# Substitutions in an antibody Fv against Toxin Doc

The target is Toxin Doc, from Actinomycetes: MHYLTLPQLLNLAERLGAAEVRDYGLLDSALARPQSSVFGQDAYPDVWQKAAALMESLARNHALVDGNKRLSWYATWVFLHLNGHPLDADFDVDEAEAFVLDVCQGALDVPKIAAQLPRFAR

The starting Fv, with VH and VL each numbered sequentially: VH: QVQLVESGGGVVQPGRSLRLSCAASGFTFDLADMHWVRQAPGKGLEWVAIISFLGAEKYYADSVKGRFTISRDNSKNTLHLQMNSLRAEDTAIYYCARFAIIILEGQNDDDLFVWGQGTTVTVSS VL: QSVLTQPPSVSEAPRQRVTISCSGSSSNIGFNSVNWYQQFPGKAPKLLIYYNNQRASGVSDRFSGSKSGTSASLAISGLQSEDEAYYYCAAFDSSLYGDVFGGGTKLTVL

Predicted complex (target, then binder):
Amino acid sequence: MHYLTLPQLLNLAERLGAAEVRDYGLLDSALARPQSSVFGQDAYPDVWQKAAALMESLARNHALVDGNKRLSWYATWVFLHLNGHPLDADFDVDEAEAFVLDVCQGALDVPKIAAQLPRFAR
Amino acid sequence: QVQLVESGGGVVQPGRSLRLSCAASGFTFDLADMHWVRQAPGKGLEWVAIISFLGAEKYYADSVKGRFTISRDNSKNTLHLQMNSLRAEDTAIYYCARFAIIILEGQNDDDLFVWGQGTTVTVSS
Amino acid sequence: QSVLTQPPSVSEAPRQRVTISCSGSSSNIGFNSVNWYQQFPGKAPKLLIYYNNQRASGVSDRFSGSKSGTSASLAISGLQSEDEAYYYCAAFDSSLYGDVFGGGTKLTVL
Repeated sequence: MHYLTLPQLLNLAERLGAAEVRDYGLLDSALARPQSSVFGQDAYPDVWQKAAALMESLARNHALVDGNKRLSWYATWVFLHLNGHPLDADFDVDEAEAFVLDVCQGALDVPKIAAQLPRFAR
Repeated sequence: QVQLVESGGGVVQPGRSLRLSCAASGFTFDLADMHWVRQAPGKGLEWVAIISFLGAEKYYADSVKGRFTISRDNSKNTLHLQMNSLRAEDTAIYYCARFAIIILEGQNDDDLFVWGQGTTVTVSS
Repeated sequence: QSVLTQPPSVSEAPRQRVTISCSGSSSNIGFNSVNWYQQFPGKAPKLLIYYNNQRASGVSDRFSGSKSGTSASLAISGLQSEDEAYYYCAAFDSSLYGDVFGGGTKLTVL
């Protein structure tokens, strides 16, 4: 399992034009969440649940001044790609935007996000 | 072993079109933002266009907006630049370039920011 | 016409030190990291420095970079004749959503 690091996430934010950080601790928290354990057991046991936890935290923690929605989508697919699940080059952009908005608004919890992410995979 | 190889340059008259291609190898193409940068004879480097690794976001310099289209084919590891309505001021060497979005553990620093050798476009009557 | 401002030329004697300045704005150098590229005539640019001060693989420690506010600097110590080239600074610009370059600086080793 390949996890994103803070330098990798900051580099991605820079390339997205979203480099102004409000709270670095919230970025660290989002990056740590996929690796969380509860009483010695993996809190997010599969790659889709790990990706969903990452996406939810980045979308909702407001670590950046601007661009949190965009970062949540791109960082999630970088994580999935590194773990063998590349984004479909022909994904439906309008469906993806609606999905990301639902995540940002808290309309989807981690299990529901995890169920939706494969729809965009190659 | 990272390589970017441009092709498709040539001599054309103003108002004509050319399509440039860039073949990429030795890195994870799907994870790279890809760029076109040009250099007119005796001039400095000028950024032309960027396409995100997801392919949904494309940005252009004002000097080419509306005339040039950047695209990518992640299944073939290729980047393209469609250049329409060419003008004399578009005469340049065109470089394909990458910037790494992610620094993976064990990757060479040389793999982060790579340029091709360039392909020459000449627009003249 | 370049977004980033560099001196058009610098020169210095062998084995001495030279600095090349690069001036930008908050939307580029202020918030984003600076890269430096070396270009010999007829060749493609080559990465020297990334992330303000990190040397690319195989680049001599005679090359160093720094950033302060909206300005960056490339320093070259122990100058050698093979250092004669053009040097470009570059940074991502958040308002243009693209990389911007300096006009380039020609280094002459006297």

All structures and outcomes here are computed predictions, and none is a laboratory measurement.

## 1. VH p.Ala56Asn / VL p.Ser94Asn

Each variant is compared with the template, the best design so far. Initially this is the starting Fv, which cannot be placed reliably on Doc, so VH Ala56 (CDR-H2) and VL Ser94 (CDR-L3) have no known partners. Putting polar amides at both is predicted to be damaging. The variant's placement is also uncertain, leaving no contacts to explain why.

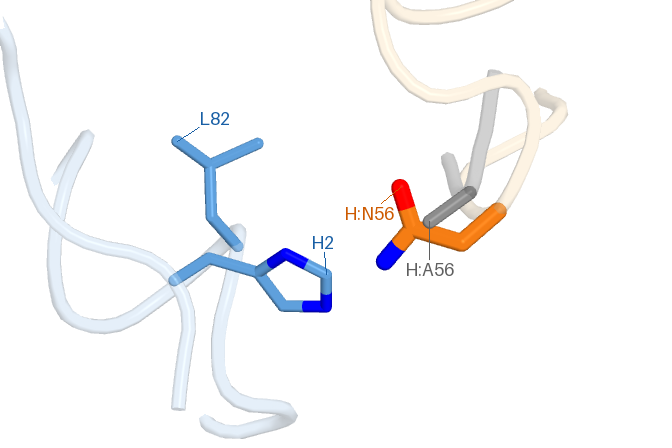
VH p.Ala56Asn near Doc His2 and Leu82, with the old binder laid onto the new pose (old side chain gray, new orange, target blue). Dashes in these pictures mark polar contacts in a single prediction; a bond that most other predictions lack is treated as absent in the text.

## 2. VH p.Asp33Pro / VH p.Glu57Tyr

Two acids without assignable contacts, in CDR-H1 and CDR-H2, give way to a rigid proline and an aromatic ring. The prediction is that this is damaging. Docking remains unresolved, so neither substitution can be singled out.

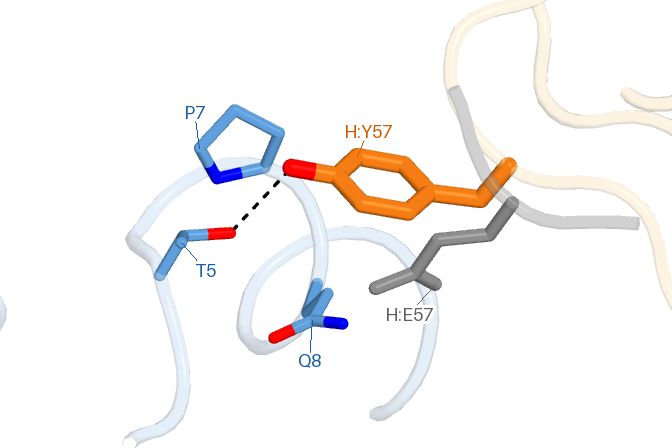
VH p.Glu57Tyr near Doc Thr5, Pro7 and Gln8, with the old binder laid onto the new pose.

## 3. VH p.Phe53Leu / VH p.Phe99Met

Flexible hydrophobic side chains replace rings in CDR-H2 and CDR-H3 whose partners are unknown. Together they are predicted to be damaging, again without a trustworthy interface to interpret.

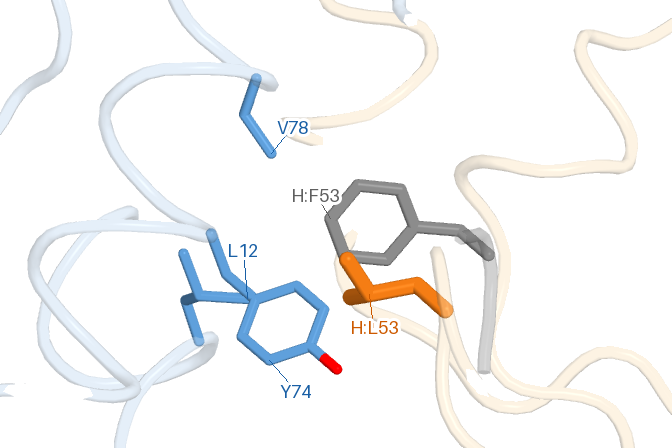
VH p.Phe53Leu with Doc Leu12, Tyr74 and Val78.

## 4. VH p.Ser52Asp / VH p.Ile101Met

CDR-H2 gains a charge and CDR-H3 loses a branched side chain, at positions not yet located against Doc. The variant is predicted to be damaging, and its position stays too uncertain to suggest a cause.

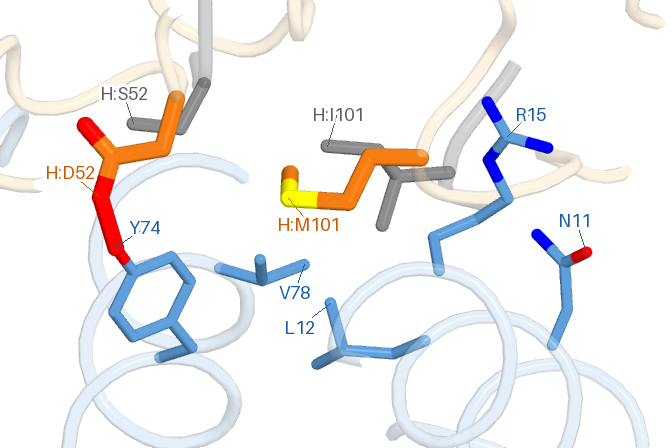
VH p.Ser52Asp / VH p.Ile101Met with Doc Asn11, Leu12, Arg15 and Tyr74.

## 5. VL p.Ser33Asp / VL p.Tyr97Phe

Hydroxyls with no established partners are lost from CDR-L1 and CDR-L3, the first replaced by a carboxylate. This pair is predicted to be damaging. No dependable binding geometry emerges.

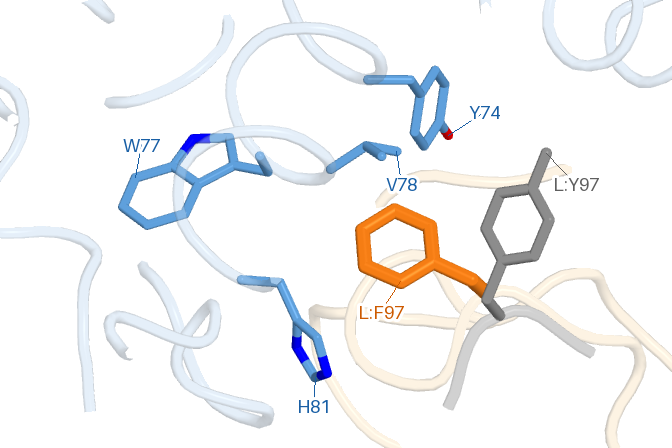
VL p.Tyr97Phe near Doc Tyr74, Trp77 and His81, with the old binder laid onto the new pose.

## 6. VH p.Leu31Tyr / VL p.Asn32Tyr

Bulky tyrosines enter CDR-H1 and CDR-L1, where the original contacts are undefined. The added rings are predicted to be damaging. The complex is still unresolved, and the starting Fv remains the template.

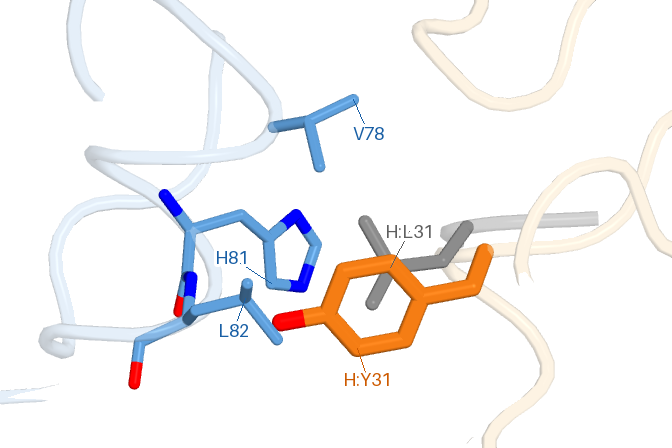
VH p.Leu31Tyr with Doc Val78, His81 and Leu82.

## 7. VH p.Asp33Glu / VH p.Ala56Ile

The CDR-H1 acid lengthens by one carbon and the CDR-H2 alanine becomes a larger hydrophobe; neither has a known partner beforehand. The combination is predicted to be strongly advantageous and becomes the template.

The Fv now has a credible placement. VH Glu33 forms a salt bridge with Doc's helical Arg15, while VH Ile56 rests against Doc Tyr74 and Phe91. Longer reach and added nonpolar surface plausibly anchor separate patches, though their contributions cannot be separated.

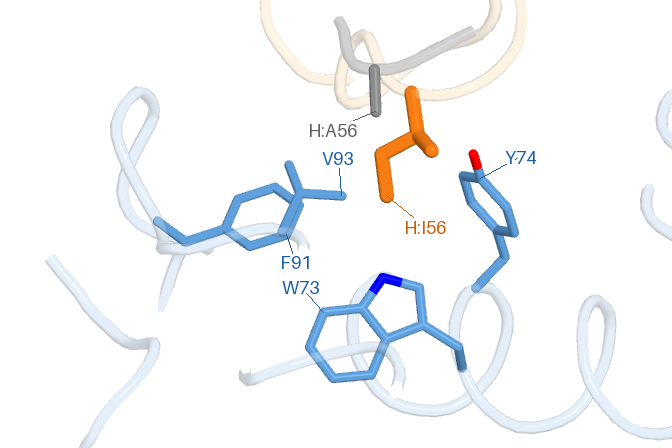
VH p.Ala56Ile with Doc Trp73, Tyr74 and Phe91.

## 8. VH p.Leu31Ile / VH p.Ile56Leu

VH Leu31 lies against Doc His81, and VH Ile56 against Doc Tyr74 and Phe91. Swapping these isomers is predicted to be tolerated, with little net change, so the template stands. VH Ile31 keeps Doc His81, while VH Leu56 keeps only Doc Phe91. Aliphatic character may matter more here than exact branching.

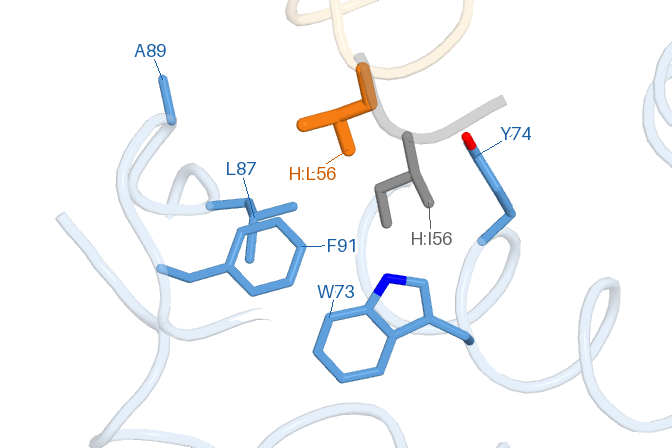
VH p.Ile56Leu with Doc Tyr74, Leu87 and Phe91.

## 9. VH p.Leu31His / VH p.Ser52Trp

Rings replace VH Leu31, which contacts Doc His81, and VH Ser52, which has no consistent partner. The result is predicted to be severely damaging. Reliable docking is lost, perhaps because tryptophan is too large for a serine's space, although the histidine could also contribute.

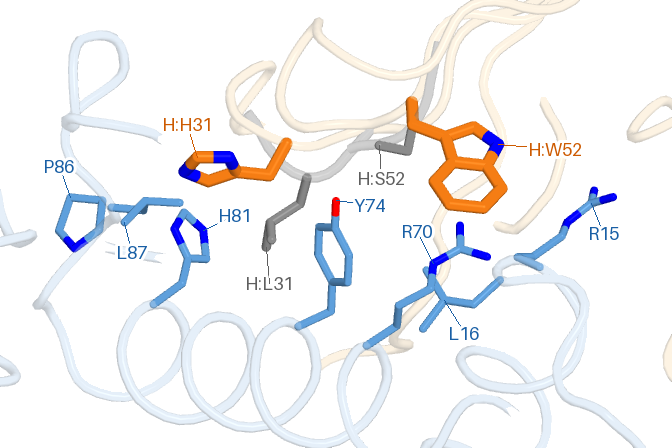
VH p.Leu31His / VH p.Ser52Trp with Doc Arg15, Arg70, Tyr74 and His81.

## 10. VL p.Ser33Asn / VL p.Tyr97Ser

VL Ser33 hydrogen-bonds to Doc Glu14, partly through backbone, while VL Tyr97 only grazes Doc Leu16, Gly17 and Arg70. Their replacement is predicted to be tolerated, without displacing the template. VL Asn33 preserves the bonds and leans against Doc Glu14; VL Ser97 has no lasting contact. A neutral donor seems sufficient at the first position, and the ring dispensable at the second.

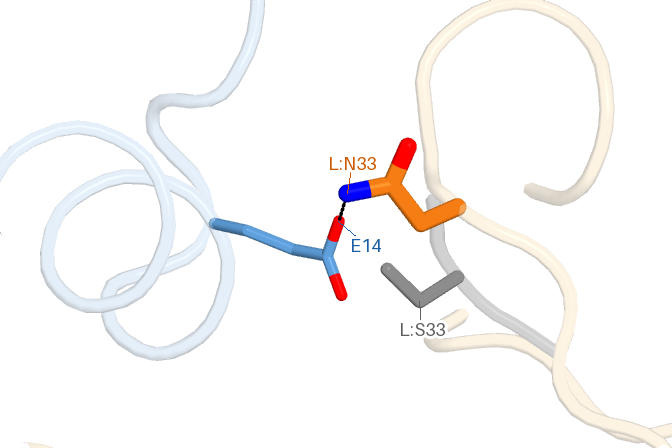
VL p.Ser33Asn with Doc Glu14.

## 11. VH p.Phe53Leu / VL p.Phe92Arg

VH Phe53 covers Doc Leu12, Tyr74 and Val78, and VL Phe92 (CDR-L3) lies against Doc Arg15 and Gly17. Replacing both is predicted to be highly advantageous, giving a new template.

VH Leu53 retains Doc Leu12 and Tyr74. VL Arg92 lies along Doc Arg15 and hydrogen-bonds to its backbone, which may outweigh the repulsion between their charges. VH Leu31 also reaches Doc Val78, and VH Ile56 reaches Doc Leu87. Meanwhile, VH Asp30 loses a salt bridge to Doc Arg122, and VH Ile101 trades its backbone hydrogen bond with Doc Asn11 for packing. The same leucine appeared in variant 3, so its value may depend on context.

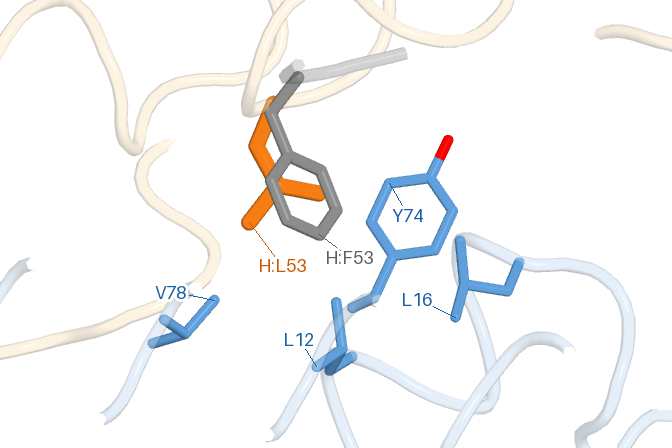
VH p.Phe53Leu with Doc Leu12, Leu16, Tyr74 and Val78.

## 12. VH p.Asp30Ala / VL p.Asn32Lys

VH Asp30 (CDR-H1) sits against Doc His81, and VL Asn32 against Doc Glu14. These substitutions are predicted to be very damaging. VH Ala30 only brushes Doc His81, and VL Lys32 skims Doc Glu14 and Gly17 without forming a salt bridge. VL Phe31 loses Doc Glu20, though VH Ile101 regains its bond to Doc Asn11. Looser packing is a likely cost.

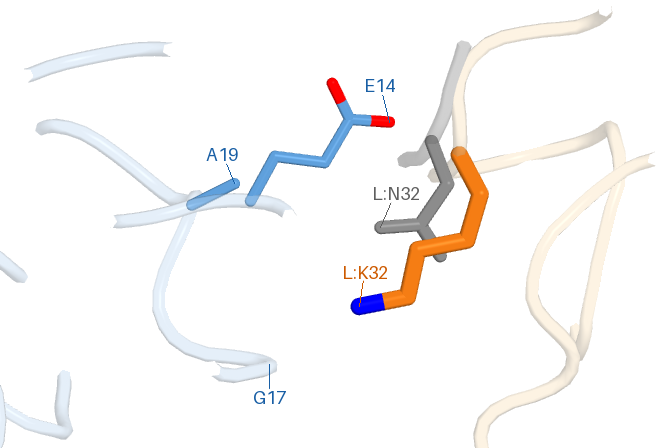
VL p.Asn32Lys with Doc Glu14, Gly17 and Ala19.

## 13. VH p.Thr28His / VL p.Asp99Trp

VH Thr28 (CDR-H1) makes marginal contact with Doc His81, whereas VL Asp99 (CDR-L3) forms a salt bridge with Doc Arg15. Introducing rings at both is predicted to be heavily damaging. The Fv no longer docks convincingly. Exchanging a charge partner for a bulky indole is the likelier cause, though it is not tested alone.

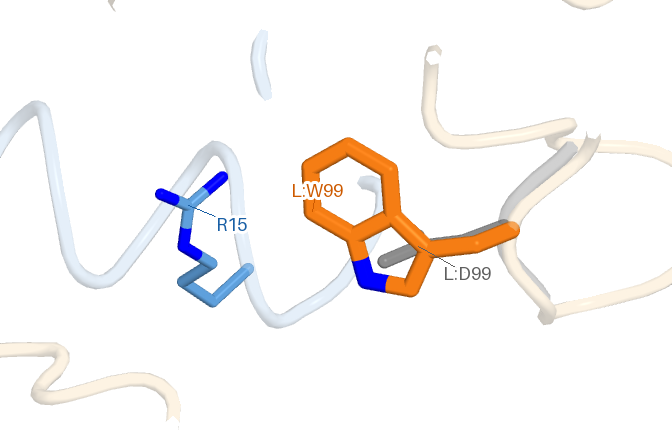
VL p.Asp99Trp with Doc Arg15.

## 14. VH p.Ser52Thr / VH p.Ile101Val

In this template, VH Ser52 touches and hydrogen-bonds to Doc Tyr74, while VH Ile101 contacts Doc Asn11, Leu12 and Arg15. Adding a methyl group to one and trimming one from the other is predicted to be advantageous, and both are carried forward.

VH Thr52 preserves serine's interactions. VH Val101 keeps Doc Leu12 and Arg15 and restores the backbone hydrogen bond to Doc Asn11, possibly because a smaller side chain allows closer seating. VH Asp30 recovers its bridge to Doc Arg122, and VL Ser94 settles against Doc Gly17.

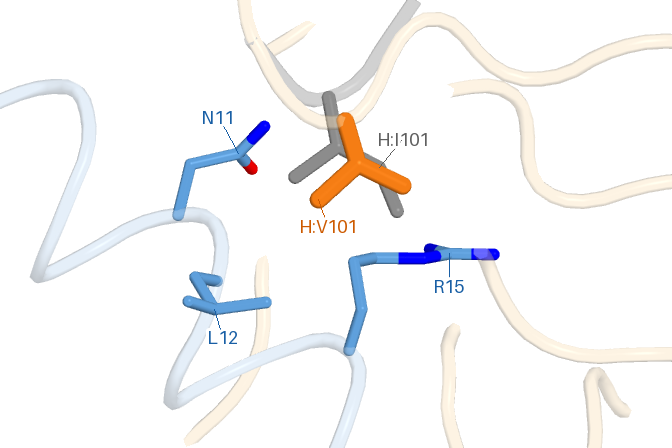
VH p.Ile101Val with Doc Asn11, Leu12 and Arg15.

## 15. VH p.Phe99Ser / VH p.Val101Asp

VH Phe99 lies against Doc Arg15, and VH Val101 engages Doc Asn11, Leu12 and Arg15. Making both polar is predicted to be severely damaging. VH Ser99 scarcely reaches Doc Arg15, and VH Asp101 holds no stable contact. VL Asp99 loses its salt bridge, VL Asn32 loses Doc Glu14, and VH Ile102 shifts from Doc Gln8 to Asn11 and Leu12. Doc Arg15 appears to need nonpolar neighbors as well as well-placed acids.

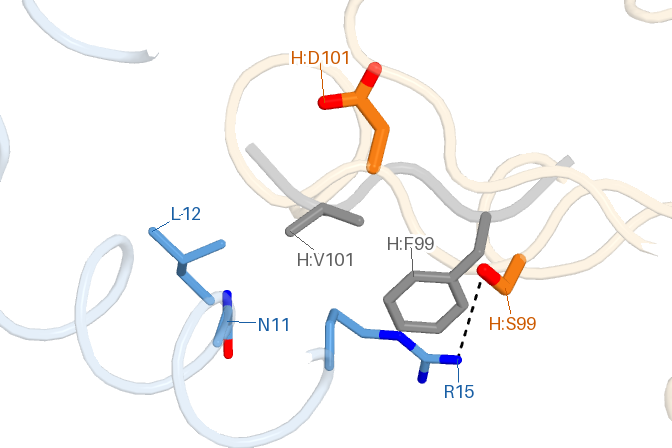
VH p.Phe99Ser / VH p.Val101Asp with Doc Asn11, Leu12 and Arg15.

## 16. VH p.Phe29Ser / VH p.Ala32Val

Neither of these CDR-H1 residues consistently touches Doc. Shrinking one and enlarging the other is predicted to be advantageous, and the variant becomes the template.

The new residues also lack steady contacts, so the effect is probably indirect, perhaps through loop shape. VH Leu54 gains Doc Val78 and His81, and VH Leu53 moves from Doc Leu12 to Val78. VH Phe99 loses Doc Arg15, and VH Asp30 loses its bridge to Doc Arg122.

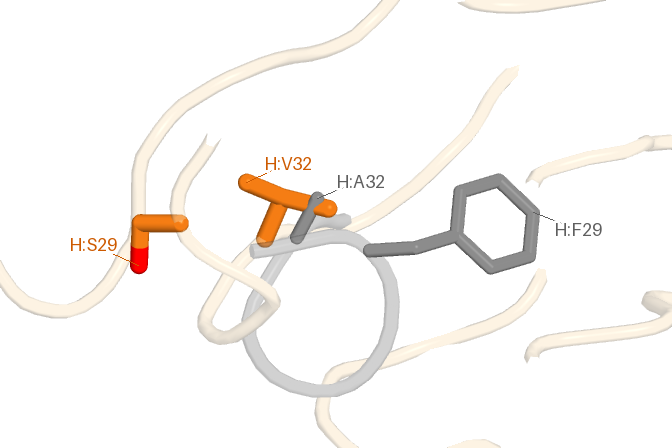
VH p.Phe29Ser / VH p.Ala32Val, with the old binder laid onto the new pose and no Doc residue close enough to draw.

## What Doc wants from a binder

The best design is variant 16, which also inherits the substitutions of variants 7, 11 and 14. It is predicted to be far better than the start, with a confidently modelled interface.

Its sequence is: VH: QVQLVESGGGVVQPGRSLRLSCAASGFTSDLVEMHWVRQAPGKGLEWVAIITLLGIEKYYADSVKGRFTISRDNSKNTLHLQMNSLRAEDTAIYYCARFAVIILEGQNDDDLFVWGQGTTVTVSS VL: QSVLTQPPSVSEAPRQRVTISCSGSSSNIGFNSVNWYQQFPGKAPKLLIYYNNQRASGVSDRFSGSKSGTSASLAISGLQSEDEAYYYCAARDSSLYGDVFGGGTKLTVL

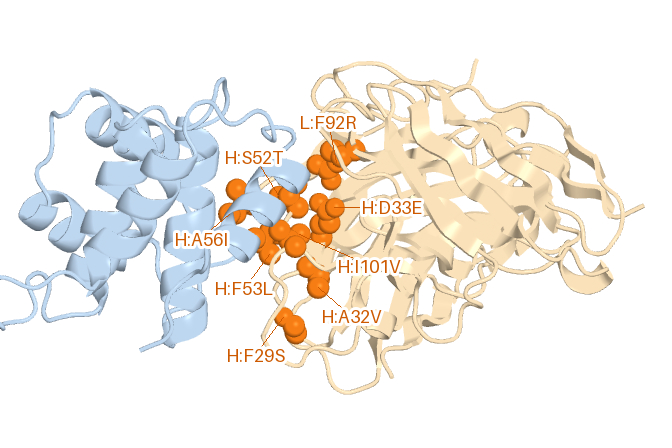
The final complex, with Doc pale blue, the Fv pale orange and side chains differing from the start as orange spheres.

Around Doc Arg15, the predictions favor acids at VH 33 and VL 99, arginine at VL 92 reaching the target backbone, and a compact hydrophobe at VH 101. VH Ile102 covers Doc Gln8, Leu12 and Val78, while VL 33 suits a neutral hydrogen-bond donor for Doc Glu14.

Across Doc's largely nonpolar patch of Trp73, Tyr74, Trp77, Val78, His81, Leu82, Leu87 and Phe91, they favor aliphatic residues at VH 31, 53, 54 and 56. A small hydroxyl side chain at VH 52 bonds to Doc Tyr74, as does VH Glu57, which also pairs with Doc Arg70.

They disfavor rings at VH 31, bulk or charge at VH 52, polar replacements at VH 99 and 101, long side chains at VL 32, and loss of the acid at VL 99. Because substitutions come in pairs throughout, each preference remains an inference.